# Swapping residues in a nanobody against a Rathayibacter BetR domain protein

The target is a transcription regulator BetR N-terminal domain-containing protein from Rathayibacter.

Target sequence: MNDALHPDPGTAVVIDAVNRSHRSHASIARSLGISDSTMHRKMTCKSPMTVAEADRICRTLRTTFSAELRRAQV

Starting nanobody (VHH), numbered sequentially along the chain: AVQLQASGGGFVQPGGSLRLSCAASGFTVDSYPMGWFRQAPGKEREFVSYIGAYGAGRYYADSVKGRFTISRDNSKNTVYLQMNSLRAEDTATYYCAKRSPSGRYDSAESVEYWGQGTQVTVSS

The two are predicted to dock like this:
């Protein structure tokens, strides 16, 4: 059984937004009120990221999930 | 098993061009961030370029912006680095990298697997 995990396109968009922000995962996790391990699992695709979670992460970065989806589609 | 086979290096005059290829097996390149790093003798391995999963983000070291382009051909499961306007300081061994889904785009710490290097030599 090979359960190699990888992002879906929406998650990949969030990962890119975090990369551009230069924010640490720990600082984002604190802003969201979740543990570092929970944040790590979502960013490494070990647990799913919902649209609501994606948008919450983007809002900590002063943007929105919909804005980031549009950026990735250009 | 993950394998990354980098090729396309060689000798070239300043101003010349080369295209490096990184053929991958054991995973789908489109689903993971991929990158290129380089290492000149006596120096630390340095970031060159990054392409995000599904094309979500392309980044370049400042020293190569405008001259190098990273791309991907999913039908061949291959990542490319097009290198134009080559300079002597671009001389190095170039390494393809399969990266963690997360992590700073320029960090070698987030690299899960390194390919074998391919030598690029730019000589006047």
């Amino acid at each position: 059984m090979n359960d190699a995990l990888h992002p879906d396109p929406g998650t990949a968009v969030v990962i890119d937004a975090v990369n551009r922000s230069h924010r640490s995962h720990a600082s984002i996790a604190r802003s969201l009120g979740i543990s570092d391990s929970t944040m790590h699992r979502k960013m490494t695709c070990k647990s799913p990221m919902t649209v609501a979670e994606a948008d919450r992460i983007c809002r900590t970065l002063r943007t929105t999930f919909s804005a980031e989806l549009r950026r990735a589609q250009v | 098993a993950v394998q990354l086979q980098a090729s396309g290096g060689g000798f070239v005059q300043p101003g010349g061009s080369l295209r490096l290829s990184c053929a991958a097996s054991g995973f789908t390149v489109d689903s993971y961030p991929m990158g290129w790093f380089r290492q000149a003798p006596g120096k630390e391995r340095e970031f060159v370029s990054y392409i995000g999963a599904y094309g979500a983000g392309r980044y370049y070291a400042d020293s190569v912006k405008g001259r190098f382009t990273i791309s991907r051909d999913n039908s061949k499961n291959t990542v490319y680095l097009q290198m134009n306007s080559l300079r002597a300081e671009d001389t190095a061994t170039y390494y393809c990298a399969k990266r963690s889904p997360s992590g700073r785009y320029d960090s070698a710490e987030s690299v899960e697997y390194w390919g074998q290097g391919t030598q690029v030599t730019v000589s006047s």

All structures and outcomes here come from computation, so read them as plausible predictions that no experiment has checked.

## Round 1: A56Y/Y105R

The binder's A56, in CDR2, rests on target A12, and its Y105, in CDR3, lies against target N19. With tyrosine and arginine in their places, the variant ranks worse than the starting design. It has no reliable pose, so its contacts are unknown. Tyrosine may be too large for a spot that suits a methyl group.

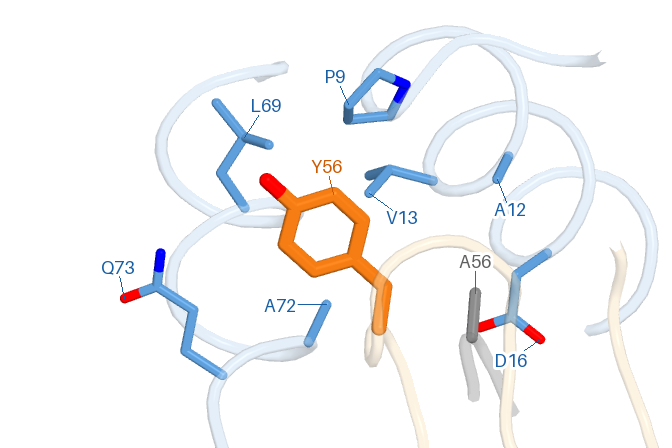
A56Y near target A12, V13 and D16, with the old side chain gray, the new one orange and target residues blue. Only one of the repeated predictions is pictured each time, with dashes for its possible hydrogen bonds; some don't hold up in repeat predictions, and the text doesn't count them.

## Round 2: A53Y/Y54V

In CDR2, A53 only grazes target P7 and A12. Its neighbor Y54 covers target P7, D8, P9 and A12, and hydrogen bonds to H6 and the P7 backbone. The pair of swaps comes out behind in the prediction. Placement is uncertain, but valine has neither tyrosine's ring nor its hydroxyl, a likely cost.

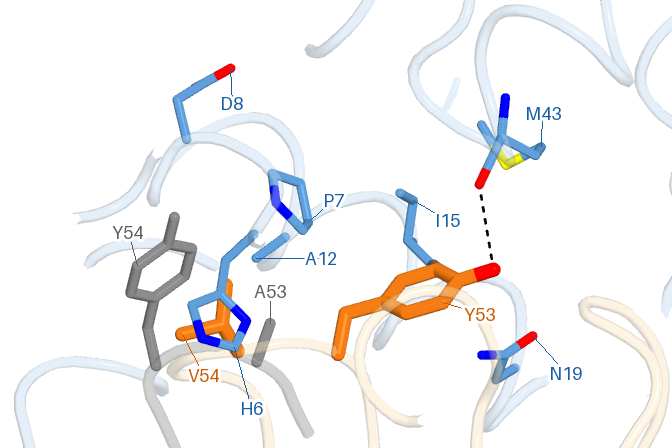
Y54V and A53Y beside target H6, P7, D8 and A12.

## Round 3: Y32N/A56S/P101Y

All three loops change: Y32 in CDR1 touches target H6, A56 touches target A12, and P101 in CDR3 sits against target P7, T44 and C45. The result is a poorer predicted binder with no dependable pose. Losing the ring beside H6 could matter, though the swaps cannot be separated.

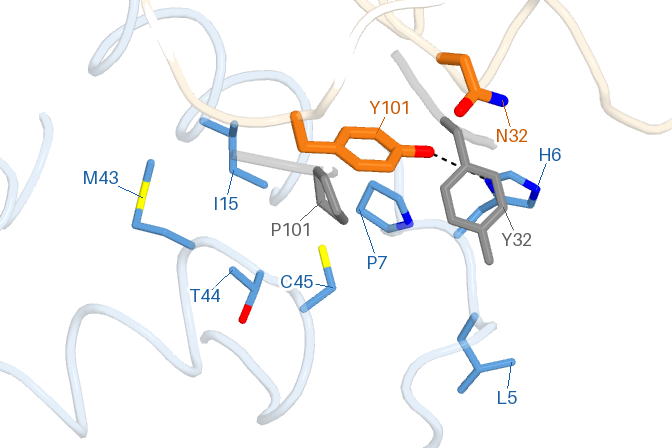
P101Y and Y32N with target H6, P7, T44 and C45.

## Round 4: Y32F/S102F

Binder Y32, against target H6, gives up its hydroxyl, while CDR3's S102, against target M43, becomes phenylalanine. The modelled interaction gets weaker, and the nanobody's position is unresolved. Replacing serine with a large ring is the more drastic change, so crowding at 102 is a reasonable guess.

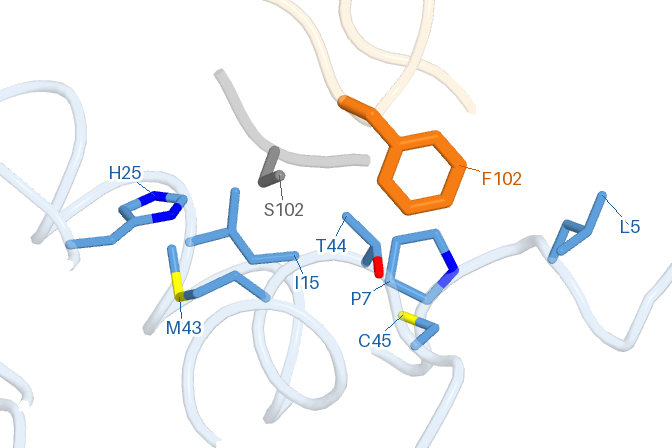
S102F among target I15, H25, M43 and T44.

## Round 5: R99K/P101L

In CDR3, R99 has no lasting contact with the target, whereas P101 meets target P7, T44 and C45. Together the swaps are predicted to weaken binding. Lysine keeps the positive charge and leucine stays nonpolar, and there is no trustworthy pose to explain the loss.

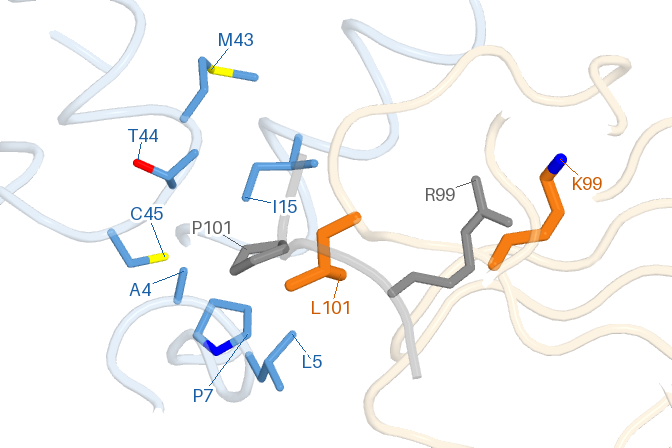
P101L and R99K with target L5, P7, T44 and C45.

## Round 6: A56Q/G57Y

Two small CDR2 residues grow: A56, which sits on target A12, and G57, which just brushes target D16. This variant ranks worse and cannot be placed with confidence. The loop may lie too close to the target helix for larger groups, or it may need glycine's backbone freedom.

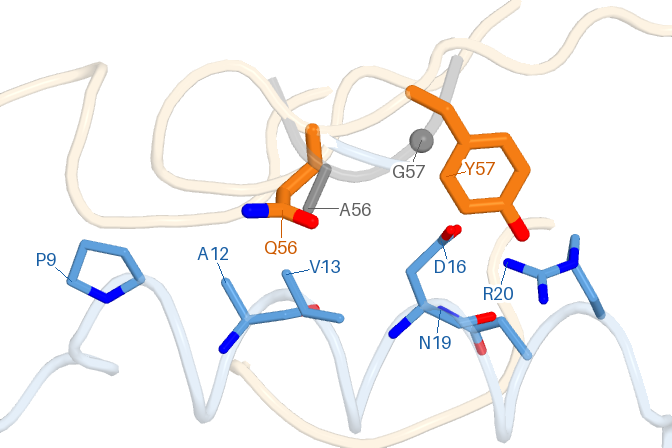
G57Y and A56Q, overlaid on the earlier design's pose, near target A12, V13, D16 and R20.

## Round 7: P101L/S102G/E109D

These swaps all fall in CDR3. P101 contacts target P7, T44 and C45, binder S102 contacts target M43, and binder E109 has no regular partner on the target. The combination comes out behind in the prediction, with no clear binding geometry. Removing proline and adding glycine next door might leave the loop too flexible.

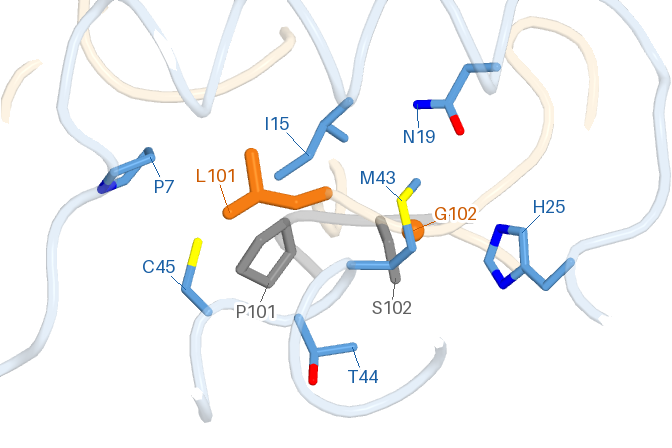
P101L and S102G near target P7, M43, T44 and C45.

## Round 8: A56H/S102Y

Rings replace the binder's A56, on target A12, and S102, on target M43. Predicted binding weakens, and the model settles on no reliable arrangement. Both positions have now been enlarged in several losing variants, which suggests limited room without showing which site objects.

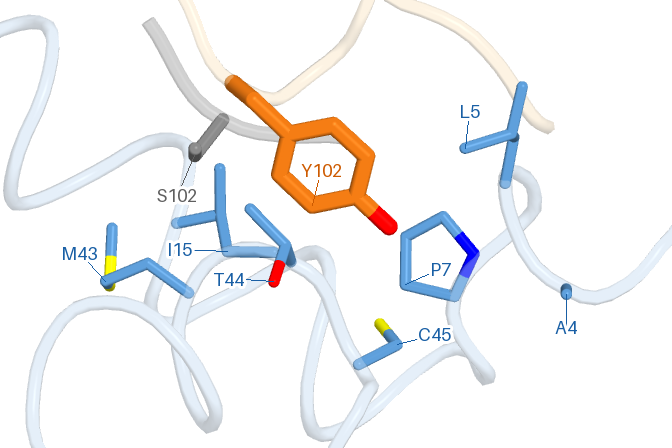
S102Y alongside target P7, I15, M43 and T44.

## Round 9: G57R/R104K

Binder G57 skims target D16, and R104 in CDR3 hydrogen bonds to target H22. Swapping both gives a poorer predicted binder. Arginine could in principle pair with D16, but no credible pose supports that. Lysine, shorter than arginine and lacking its flat guanidinium group, may also serve H22 less well.

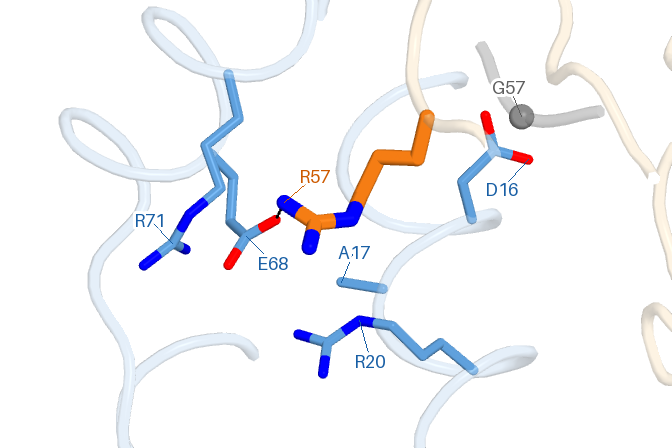
G57R with target D16, A17 and R20.

## Round 10: Y54I/P101V/S102I

Branched aliphatic residues replace the binder's Y54, which spans target H6 to P9 and A12, its P101, on target P7, T44 and C45, and its S102, on target M43. The variant ranks worse, leaving the starting design as the current lead. The new contacts are undefined, but losing Y54's broad packing and hydrogen bonds is a plausible cause.

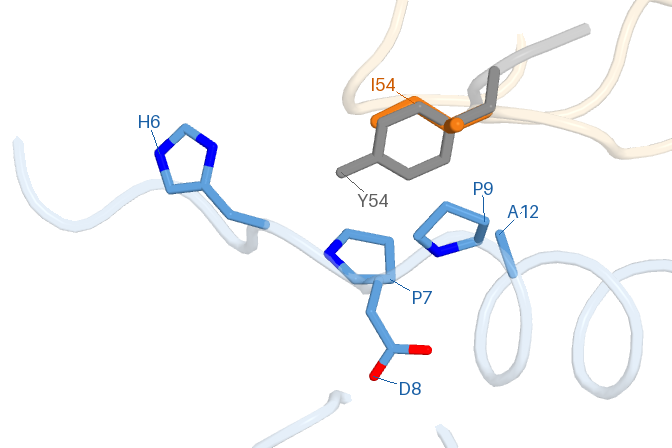
Y54I beside target H6, P7, D8, P9 and A12.

## Round 11: S31N/S102A

Two binder serines change, S31 in CDR1 against target H6 and S102 against target M43. This pair comes out ahead in the prediction and becomes the current lead.

N31 still touches target H6. A102 keeps target M43 and adds T44, and the backbone of binder Y105 gains a hydrogen bond to target N19. A small nonpolar side chain probably suits the methionine and the threonine's methyl group, although either swap could be responsible.

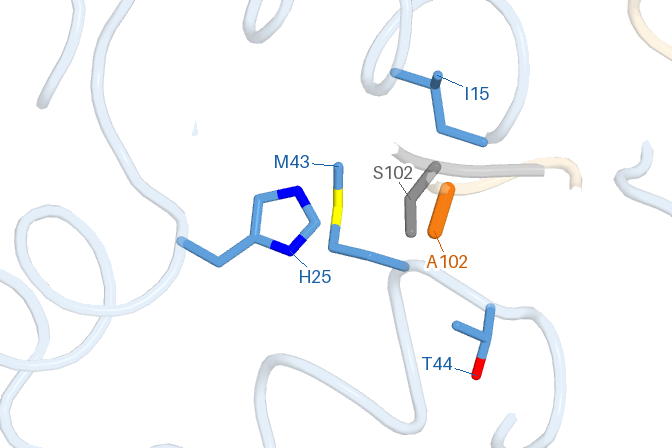
S102A with target I15, H25, M43 and T44.

## Round 12: Y50M/A53T

Both CDR2 residues make only light contact, Y50 with target I15 and N19, and A53 with target P7 and A12. The modelled interaction gets far weaker than the current lead's, and no convincing pose remains. Such faint contacts hardly explain the drop. Perhaps Y50 supports the surrounding loops, or threonine crowds binder Y54.

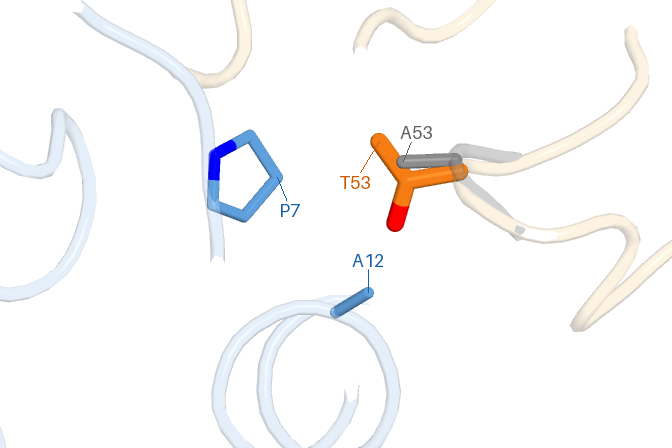
A53T, overlaid on the earlier design's pose, next to target P7 and A12.

## Round 13: N31S/P101L

Binder N31, on target H6, returns to serine, and P101, now against target P7 and C45, becomes leucine. The variant ranks far worse, and its contacts cannot be read reliably. The reversal may undo part of round 11's gain, or leucine may fit poorly among its present neighbors.

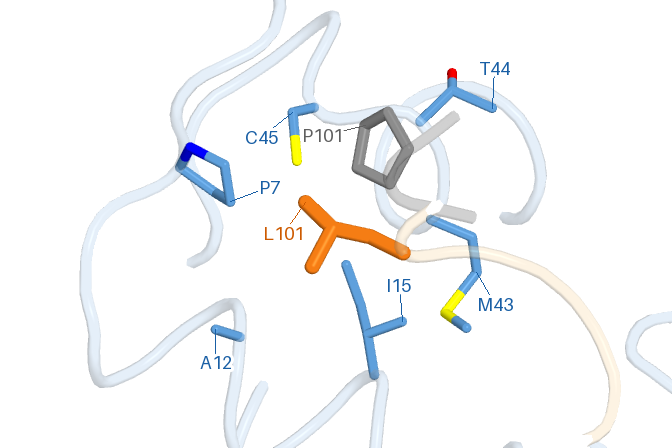
P101L amid target P7, I15, T44 and C45.

## Round 14: F27Q/R104K

F27 in CDR1 only just reaches target D3, while binder R104 both leans on and hydrogen bonds to target H22. The swaps are predicted to weaken binding greatly, and the pose becomes uncertain. A second loss with R104K hints that arginine matters, though F27's ring may also help hold CDR1 in shape.

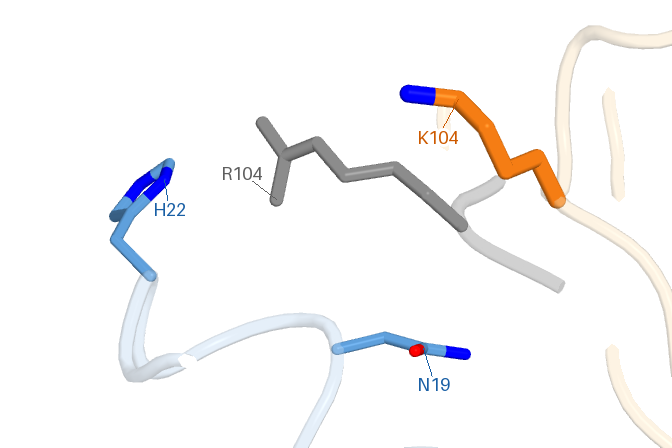
R104K beside target N19 and H22.

## Round 15: Y32F/R99M/P101L

In the current lead, Y32 lies against target D3 and H6, R99 has no persistent target contact, and P101 touches target P7 and C45. Making all three more hydrophobic gives a far better predicted binder, which takes over as the current lead.

F32 contacts target L5 and H6, and L101 contacts target P7 and T44, while M99 has no steady partner on the target. Binder A102 loses its packing against target M43 and T44, and the bond from Y105's backbone to target N19 disappears.

These contacts alone do not explain so large a gain. Y32F and P101L both appeared in losing variants, and only R99M is new. Removing the charge at 99 may let the nonpolar residues settle together, but no variant tests that separately.

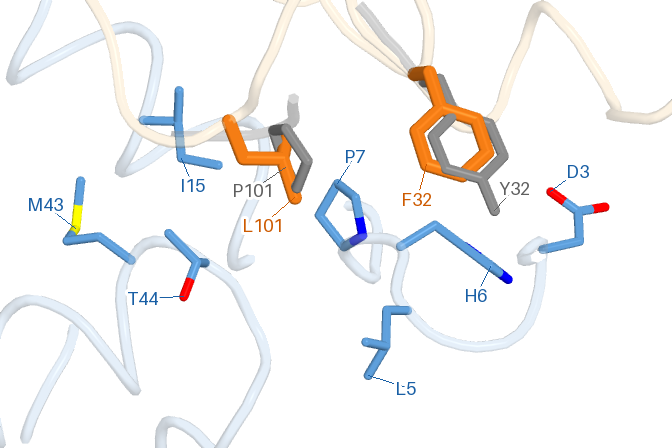
P101L and Y32F with target D3, L5, H6, P7 and T44.

## Round 16: D30N/N31Y

In CDR1, D30 makes no consistent target contact, and N31 rests on target H6. With asparagine and tyrosine there, the modelled interaction gets stronger, and both swaps carry forward into the current lead.

Y31 reaches target D3 as well as H6. Binder G26 gains a backbone-to-backbone hydrogen bond with target N2, and the backbone of binder T28 bonds to target D3, although F32 loses target L5. The larger ring may help hold the target's N-terminal segment along CDR1, while removing the negative charge at 30 could ease the approach to D3.

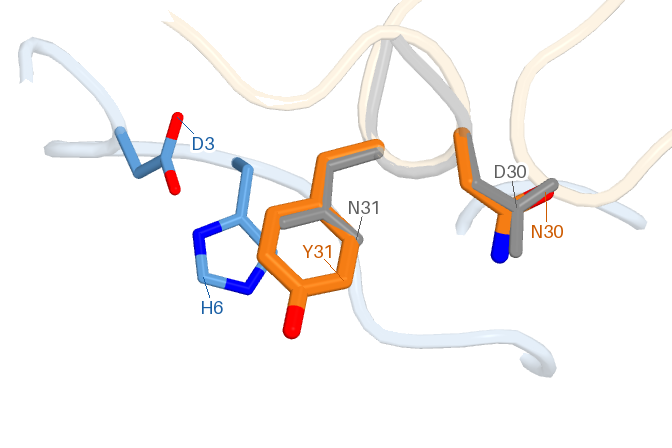
N31Y and D30N near target D3 and H6.

## Round 17: Y31S/F32Y/A102G

The binder's Y31 and F32 both press against target D3 and H6, while its A102 lightly touches target H25, H40 and T44. This variant comes out far behind in the prediction, so the current lead stands.

S31 keeps only target H6. Y32 touches target A4 and H6 and hydrogen bonds to the A4 backbone, G102 grazes target H25, M43 and T44, and binder L101 picks up target C45. However, binder G26 and T28 lose their hydrogen bonds to target N2 and D3. The looser hold on the N-terminal segment probably outweighs the additions, and glycine may also make CDR3 floppier.

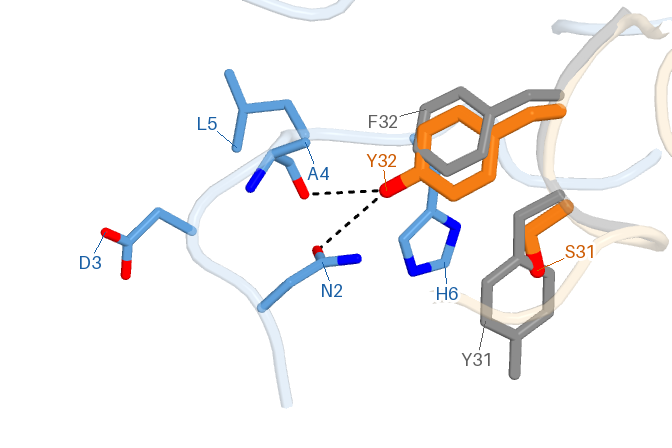
F32Y and Y31S along target N2, D3, A4, L5 and H6.

## The resulting design: D30N/S31Y/Y32F/R99M/P101L/S102A

The best design overall comes from round 16. It ranks far better than the start, and its interface is predicted with confidence.

Final sequence: AVQLQASGGGFVQPGGSLRLSCAASGFTVNYFPMGWFRQAPGKEREFVSYIGAYGAGRYYADSVKGRFTISRDNSKNTVYLQMNSLRAEDTATYYCAKMSLAGRYDSAESVEYWGQGTQVTVSS

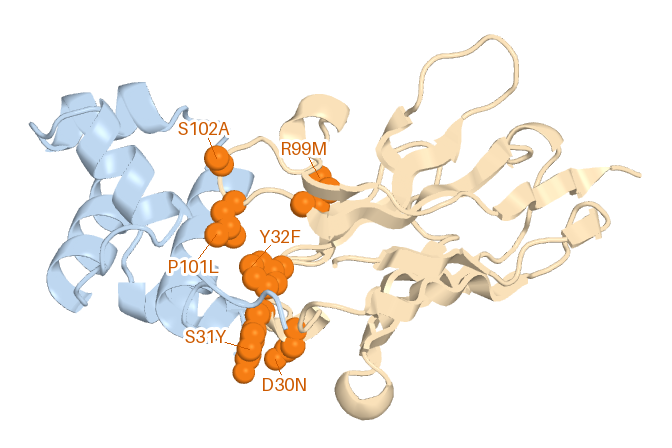
The whole final complex, with the target pale blue, the binder pale orange and side chains that differ from the start as orange spheres.

## What this target wants from a binder

In CDR1, the predictions favor aromatic rings against target D3 and H6, with tyrosine at 31 and phenylalanine at 32. These go with a neutral residue at 30 and hydrogen bonds from binder G26 and T28 to target N2 and D3.

In CDR2, they favor keeping the tyrosines, whose rings pack while their hydroxyls can bond. Y54 covers target P7 to P9 and A12 and bonds to the P7 backbone, Y50 bonds to target N19, and Y59 bonds to target D16. Binder positions 53, 56 and 57 appear best left small.

In CDR3, the favored combination is leucine at 101 against target P7 and T44, uncharged methionine at 99 and alanine at 102. Leucine comes out ahead only alongside binder M99 and F32, so it is safest to treat them as a set. Arginine at 104 supplies a hydrogen bond to target H22, and tyrosine at 105 lies against target N19 and H22.

The predictions discourage aliphatic replacements for binder Y54, extra bulk at 53, 56 or 57, large residues or glycine at 102, lysine at 104, and removing the rings at 27, 31, 32, 50 or 105. Every swap was made together with others, so each of these preferences is an inference from combinations.